The target was the bacterial ribonuclease VapC.

Target sequence: MITAVDSSVLLDVFLPDPDHGPASAAALRRCLAEGSLIACDVVWAEVAPRFPSEDLVRRAMGELGVAFVAQDEETALLAGSAWRAYRRAGGRRERLVPGFLVGAHARLRADRLLTRDRGFYRRWFRGLRLVEPTP

Starting antibody Fv, numbered sequentially along each chain: VH: EVQLVESGGGLVQPGGSLRLSCAASGFTFSDYAMHWVRQAPGKGLEWVAGIYPSSGSTYYADSVKGRFTISADTSKNTAYLQMNSLRAEDTAVYYCARYDVNGVLYVDYWGQGTLVTVSS VL: DIQMTQSPSSLSASVGDRVTITCRASQFILSIFLAWYQQKPGKAPKLLIYGASSLQSGVPSRFSGSGSGTDFTLTISSLQPEDFATYYCQQDRHAYLTFGQGTKVEIK

Modelled complex:
């Protein structure tokens, strides 16, 4: 089973967040034990500024078992489709929200998405299985 | 130059209270977590408490939870440790430590320490 | 709770010796949270190694760190007179810091 993970869960571990960190760390371990973990380029870019060097980012992600899996044409076009649906529903943002890229990537390259933001992904990515950290 | 200066240590009776201060200079105080680490005579290092001034979040070792309170005043660049219900086992040198939260998490600067002695 | 166990608790060595100190975590930890400190008597600790293997600015290159998972090592390639001190490993799990019990390095 392939689990995509978003930056909220990873940052709970890397900040660290003492309130959310334990649950997010446990969820990452469980999801890795059930298969593999992946994260797209947007997630890597959101996490990287927490580290003083690229070497340390690579080591941290590698030790968690999180593989880099880039966006491609299919994931980009799905993100654009979800963005269009957002605009048609009255969404007023001028630029594509990074969550559309994360959701599209998870929908097409993974079996589920590990996130703390279920509402956004449930609304814009129907059929995407969601998993969240549990206390 | 980064400096951390602890003060407020001294002799106190069991059950007493003491307030430690850590005056910080040479860096943007709100960008760092501040921690207290203690060392009993002839013993190793023991973490006591931490605070993230930007969020106000506080964390405590089980041995001091409910008795000690860490706080910070960003306008004075100062962290505090309020120690209540002191016990003989709280006797130690108390270090203030700066904790980098903008990268890999580690203590990069230590104060000189202030001695707290809890004795009848 | 994660316990950090250092080995040995003390050692005696001569100037020029290669010294190896180990630190074992009771559970898996990320190497980015593993640090090594040096403390001389009557002084505050001083950071040597962060991220398990990254050398802090101003620390001599004879110091090195390695390891991942549960097993970590501090190595001094050629011991100098100023290196006689107590060494501590430290980890940060969810903002709760834990130190090893220390390893005292003494002159033989």
């Amino acid at each position: 089973m392939i689990t995509a993970v978003d930056s909220s869960v990873l940052l709970d571990v890397f900040l660290p967040d003492p309130d959310h960190g334990p649950a997010s760390a446990a969820a990452l371990r469980r999801c890795l034990a059930e298969g593999s973990l992946i994260a797209c380029d947007v997630v890597w870019a959101e996490v990287a500024p927490r580290f003083p060097s690229e070497d340390l980012v690579r080591r941290a992600m590698g030790e968690l078992g999180v593989a880099f899996v880039a966006q491609d044409e299919e994931t980009a076009l799905l993100a654009g489709s979800a963005w269009r649906a957002y605009r048609r529903a009255g969404g007023r943002r001028e630029r594509l929200v990074p969550g559309f890229l994360v959701g599209a990537h998870a929908r097409l390259r993974a079996d589920r998405l590990l996130t703390r933001d279920r509402g956004f992904y449930r609304r814009w990515f129907r059929g995407l299985r969601l998993v969240e950290p549990t206390p | 130059e980064v400096q951390l200066v602890e003060s407020g240590g001294g002799l106190v009776q069991p059950g007493g209270s003491l307030r430690l201060s850590c005056a910080a200079s040479g860096f943007t105080f709100s960008d760092y977590a501040m921690h207290w680490v203690r060392q009993a005579p002839g013993k190793g290092l023991e973490w006591v408490a931490g605070i993230y001034p930007s969020s106000g979040s506080t964390y405590y070792a089980d041995s001091v939870k409910g008795r000690f309170t860490i706080s910070a005043d960003t306008s004075k660049n100062t962290a505090y440790l309020q120690m209540n219900s002191l016990r003989a086992e709280d006797t130690a040198v108390y270090y203030c430590a700066r904790y980098d939260v903008n990268g890999v998490l580690y203590v990069d600067y230590w104060g000189q320490g202030t001695l707290v002695t809890v004795s009848s | 709770d994660i316990q950090m166990t250092q080995s040995p608790s003390s050692l005696s060595a001569s100037v020029g010796d290669r010294v190896t100190i180990t630190c074992r975590a009771s559970q898996f930890i990320l190497s980015i949270f593993l640090a090594w400190y040096q403390q001389k008597p009557g002084k505050a600790p001083k950071l040597l190694i962060y991220g398990a293997s990254s050398l802090q600015s101003g620390v001599p290159s004879r110091f090195s760190g390695s390891g991942s998972g549960t097993d970590f090592t501090l190595t001094i390639s050629s011991l100098q007179p100023e290196d006689f001190a107590t060494y501590y490993c430290q980890q940060d799990r969810h903002a709760y810091l834990t130190f090893g019990q220390g390893t005292k390095v003494e002159i033989k």

Every structure here was modeled, and every effect on binding was predicted rather than measured.

The first trial combined heavy-chain V104→F / light-chain S53→Y. The valine had rested against target P52 and L56, and the serine had hydrogen-bonded to target R59. Predicted affinity fell, and the starting design remained the incumbent. The variant could not be placed reliably on the target, so contacts offered no explanation.

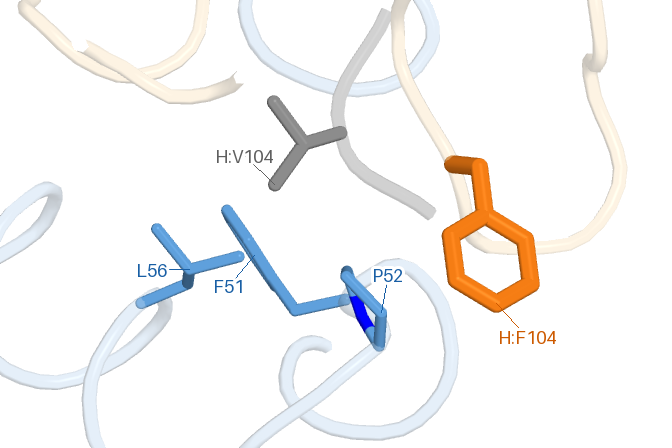
Heavy-chain V104→F beside target F51, P52 and L56, with the old side chain gray, the new one orange and target residues blue. These views use one predicted model apiece and draw its polar contacts as dashes; the description keeps to bonds found in a majority of the models.

Trial 2 made light-chain R93→N, replacing an arginine that lay near target R29. Computed binding went up, and the variant became the incumbent. The asparagine formed no lasting target contact, so the gain probably came from removing repulsion between positive charges.

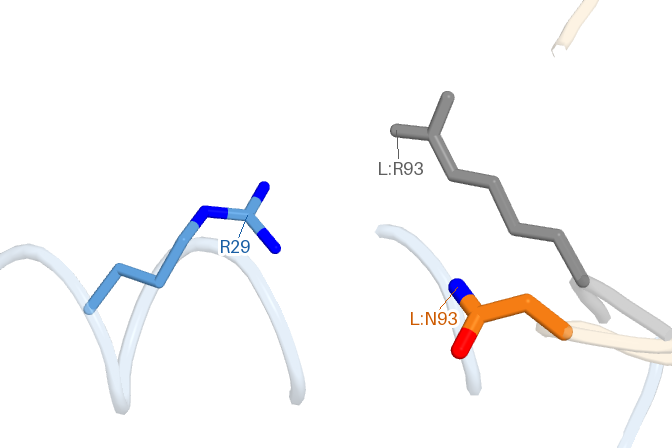
Light-chain R93→N with target R29.

In trial 3, light-chain Y50→L changed a framework residue that only grazed target P52 and L56. Predicted binding was much weaker, and the substitution was dropped. Leucine grazed the same residues, leaving the loss unexplained by contacts, though the tyrosine may have supported neighboring binding loops.

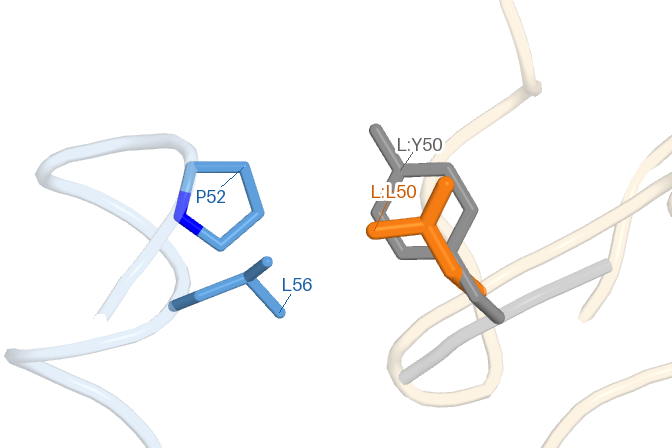
Light-chain Y50→L with target P52 and L56.

Trial 4 paired light-chain I32→V / G51→I. The isoleucine had nestled against target F14, F51 and A60, while the glycine backbone had hydrogen-bonded to target R59. Predicted affinity fell sharply, and the incumbent stayed. The antibody shifted, with both new side chains meeting target L56 and the new isoleucine also lying against R59. Contacts formed elsewhere, but heavy-chain Y59 left target P18, light-chain H94 left target G21, and light-chain S53 lost its hydrogen bond. Shrinking a hydrophobic anchor while adding bulk nearby may have unseated the interface.

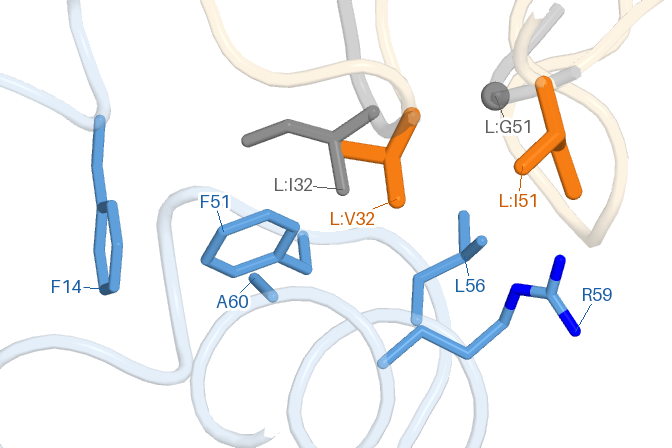
Light-chain I32→V / G51→I with target F14, F51, L56, R59 and A60.

Trial 5 introduced light-chain S54→P / H94→F. The serine had brushed target L56 and R59, and the histidine had lain against target G21 and P22. This variant was expected to be a stronger binder, and both substitutions were carried forward. Proline made similarly faint contact, whereas phenylalanine kept the histidine's partners and added target V13, P16 and A25. Light-chain F33 lost contact with target F14 and P16. Fuller coverage of a nonpolar patch plausibly helped, although neither substitution was tested alone.

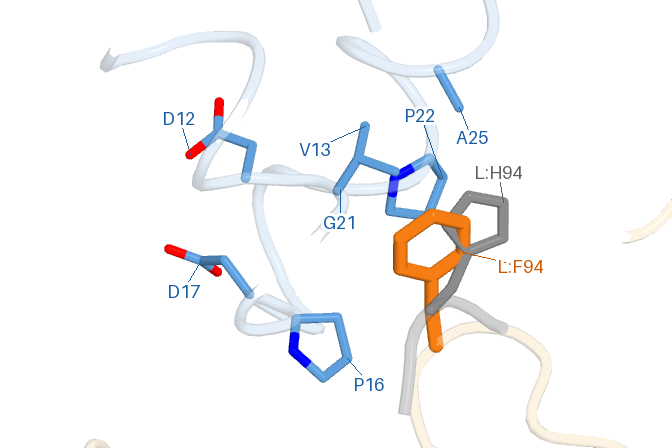
Light-chain H94→F with target V13, P16, G21, P22 and A25.

Heavy-chain G103→D, in trial 6, altered a glycine that shared a backbone-to-backbone hydrogen bond with target R50. Computed binding went down, so glycine was retained. The aspartate only skimmed target R50 and P52, losing the bond without gaining a salt bridge, and light-chain G51 lost its bond to target R59. The loop probably needed glycine's flexibility or small size to bring the backbones together.

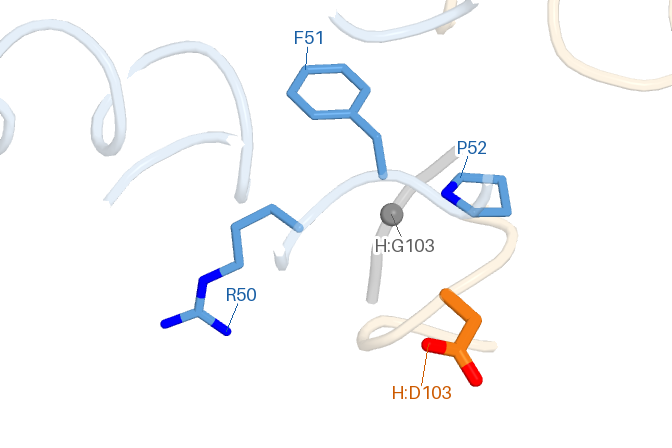
Heavy-chain G103→D with target R50, F51 and P52.

Trial 7 joined heavy-chain D100→Y / light-chain S53→D. The original aspartate had no consistent target partner, and the serine had hydrogen-bonded to target R59. Predicted affinity rose, making this the incumbent. Light-chain D53 formed a salt bridge with target R59, and heavy-chain G103 gained a backbone bond to target F14. Charge pairing was a likely contributor, but the tyrosine, despite making no persistent contact, could have helped by reshaping its loop.

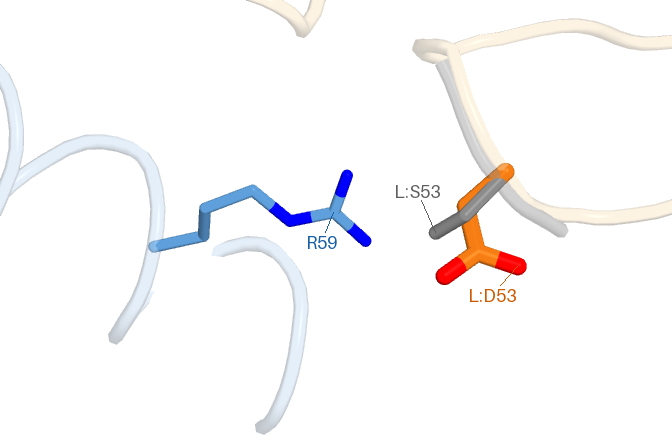
Light-chain S53→D with target R59.

Trial 8 tested light-chain P54→S / A95→G. In the incumbent, the proline now sat against target L56, and the alanine against target P18. The pair was expected to reduce affinity and was discarded. Serine scarcely reached target L56 and glycine lost target P18, suggesting that reduced nonpolar contact outweighed a new hydrogen bond from light-chain S31 to target R59.

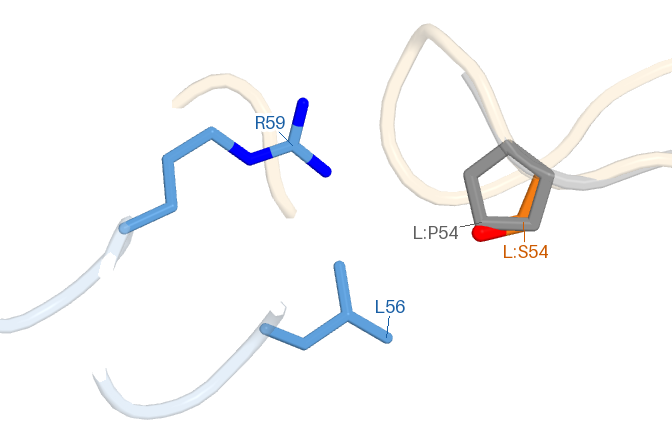
Light-chain P54→S with target L56 and R59.

Trial 9 made heavy-chain A33→G at a position with no sustained target contact. Predicted binding was essentially unchanged, and the incumbent stood. Glycine did not engage the target either, consistent with a methyl group that contributed little.

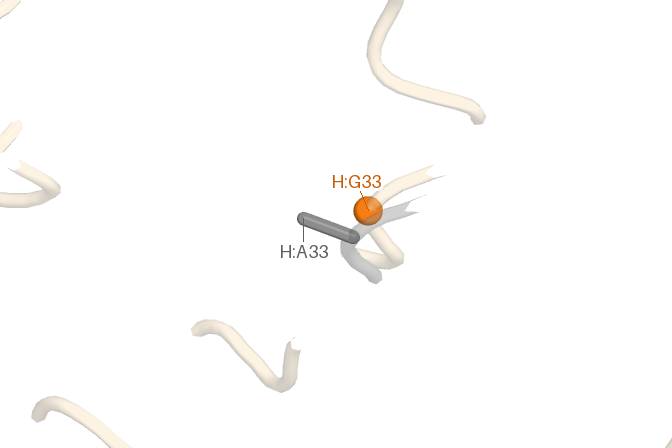
Heavy-chain A33→G, with no target residue near enough to draw.

In trial 10, light-chain A95→G / Y96→L replaced the alanine touching target P18 and a tyrosine without a regular target partner. Computed binding held about level, and neither substitution was adopted. Neither new residue kept a target contact. The alanine's contact thus looked dispensable, pointing to the proline as the costlier loss in trial 8, unless leucine compensated here.

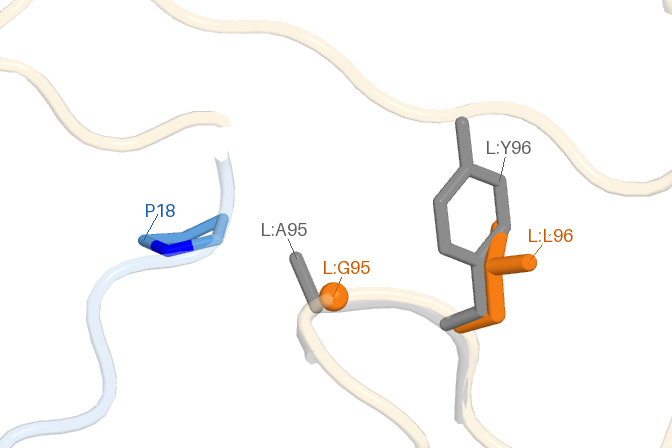
Light-chain A95→G / Y96→L with target P18.

Trial 11 combined light-chain L30→P / G51→R. The leucine had leaned on target L64, and the glycine backbone had bonded to target R59. The result was expected to be a far weaker binder and was set aside. No dependable model of the complex emerged. Proline may have distorted its loop, while arginine may have crowded or repelled target R59.

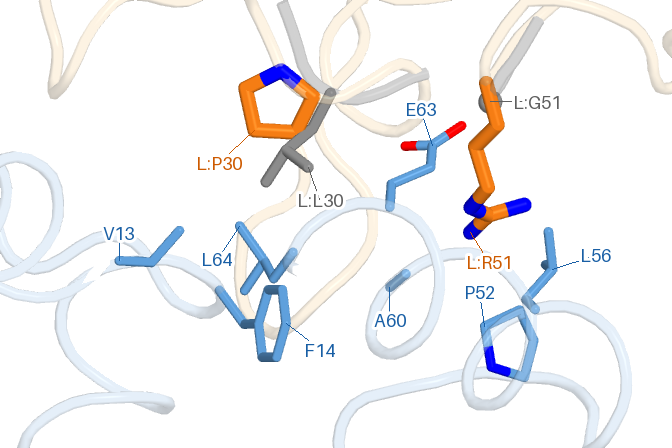
Light-chain L30→P / G51→R with target V13, F14, P52, L56, A60, E63 and L64.

Trial 12 brought heavy-chain V101→W / light-chain F94→L. The valine had lightly touched target L15 and P16, while the phenylalanine had covered target V13, P16, G21, P22 and A25. Computed binding went down steeply, leaving the incumbent in place. Tryptophan settled against target L15, but leucine retained only target G21 and P22, as histidine once had. This fitted a preference for a large nonpolar ring at light-chain position 94, though the tryptophan could also have been costly.

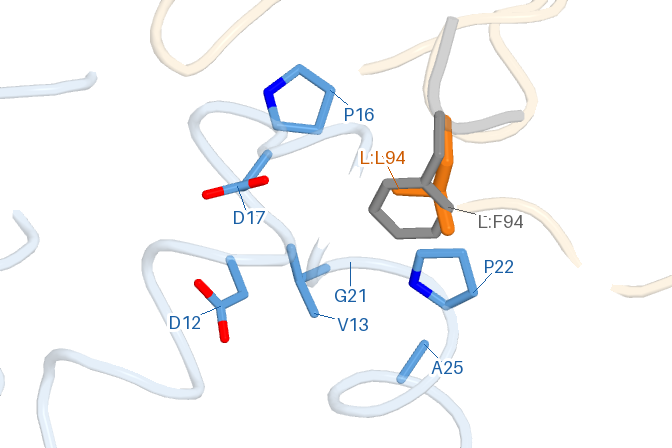
Light-chain F94→L with target V13, P16, G21, P22 and A25.

Light-chain S31→E, in trial 13, replaced a serine that hydrogen-bonded to target E63 through both backbone and side chain. Predicted affinity fell a long way, and serine was kept. Glutamate preserved the backbone bond but lost the other and pressed against target E63. Exchanging a hydrogen-bond donor for a repelling negative charge was the likely cause.

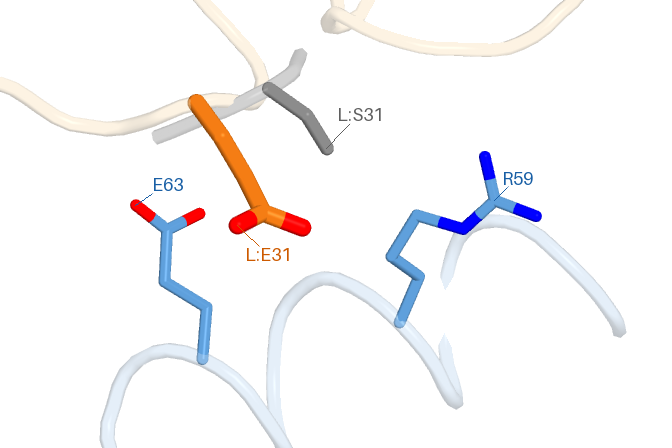
Light-chain S31→E with target R59 and E63.

Trial 14 tried heavy-chain L105→W / light-chain A52→W. The leucine had contacted target P16, and the alanine had just reached target R59. Predicted binding was weaker, and the pair was rejected. The heavy-chain tryptophan spread over target V13, F14 and P16, and the light-chain one over target L56 and R59. Target R59 gained hydrogen bonds to light-chain S31 and G67 but lost its bond to light-chain G51 and its salt bridge to light-chain D53. The added contacts apparently did not repay that rearrangement.

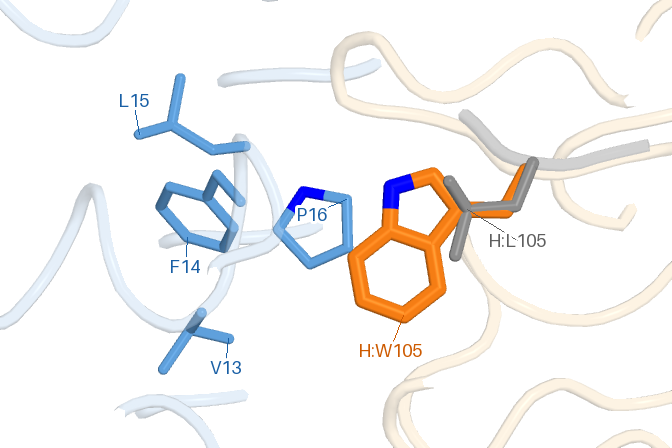
Heavy-chain L105→W with target V13, F14, L15 and P16.

The best design overall came from trial 7 and carried heavy-chain D100→Y with light-chain S53→D / S54→P / R93→N / H94→F. Its predicted binding was far stronger than the starting design's, and its interface was modeled with confidence.

Final sequence: VH: EVQLVESGGGLVQPGGSLRLSCAASGFTFSDYAMHWVRQAPGKGLEWVAGIYPSSGSTYYADSVKGRFTISADTSKNTAYLQMNSLRAEDTAVYYCARYYVNGVLYVDYWGQGTLVTVSS VL: DIQMTQSPSSLSASVGDRVTITCRASQFILSIFLAWYQQKPGKAPKLLIYGADPLQSGVPSRFSGSGSGTDFTLTISSLQPEDFATYYCQQDNFAYLTFGQGTKVEIK

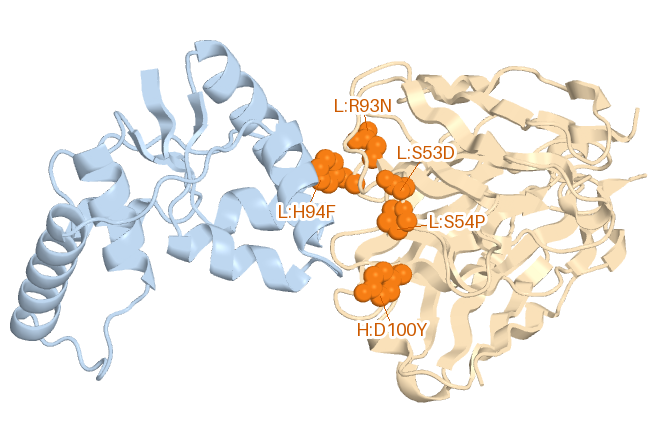
The whole final complex, with the target pale blue, the binder pale orange and side chains that differ from the start as orange spheres.

The predictions favored nonpolar contact combined with well-matched polar partners, mostly from the light chain. Light-chain I32 covered target F14, F51 and A60, light-chain F94 laid an aromatic ring on the patch around target P16 and P22, and light-chain L30 and P54 met target L64 and L56. Target E63 was suited by a small hydrogen-bond donor at light-chain position 31, and target R59 by light-chain G51 and acidic D53. Heavy-chain G103 supplied backbone bonds, while heavy-chain Y59, V104 and L105 rested on target prolines. The predictions also favored keeping light-chain Y50 despite its faint contact. They disfavored like charges near target R29 or E63, aspartate in place of heavy-chain G103 and, on the evidence of paired substitutions only, added bulk at light-chain positions 51 to 53.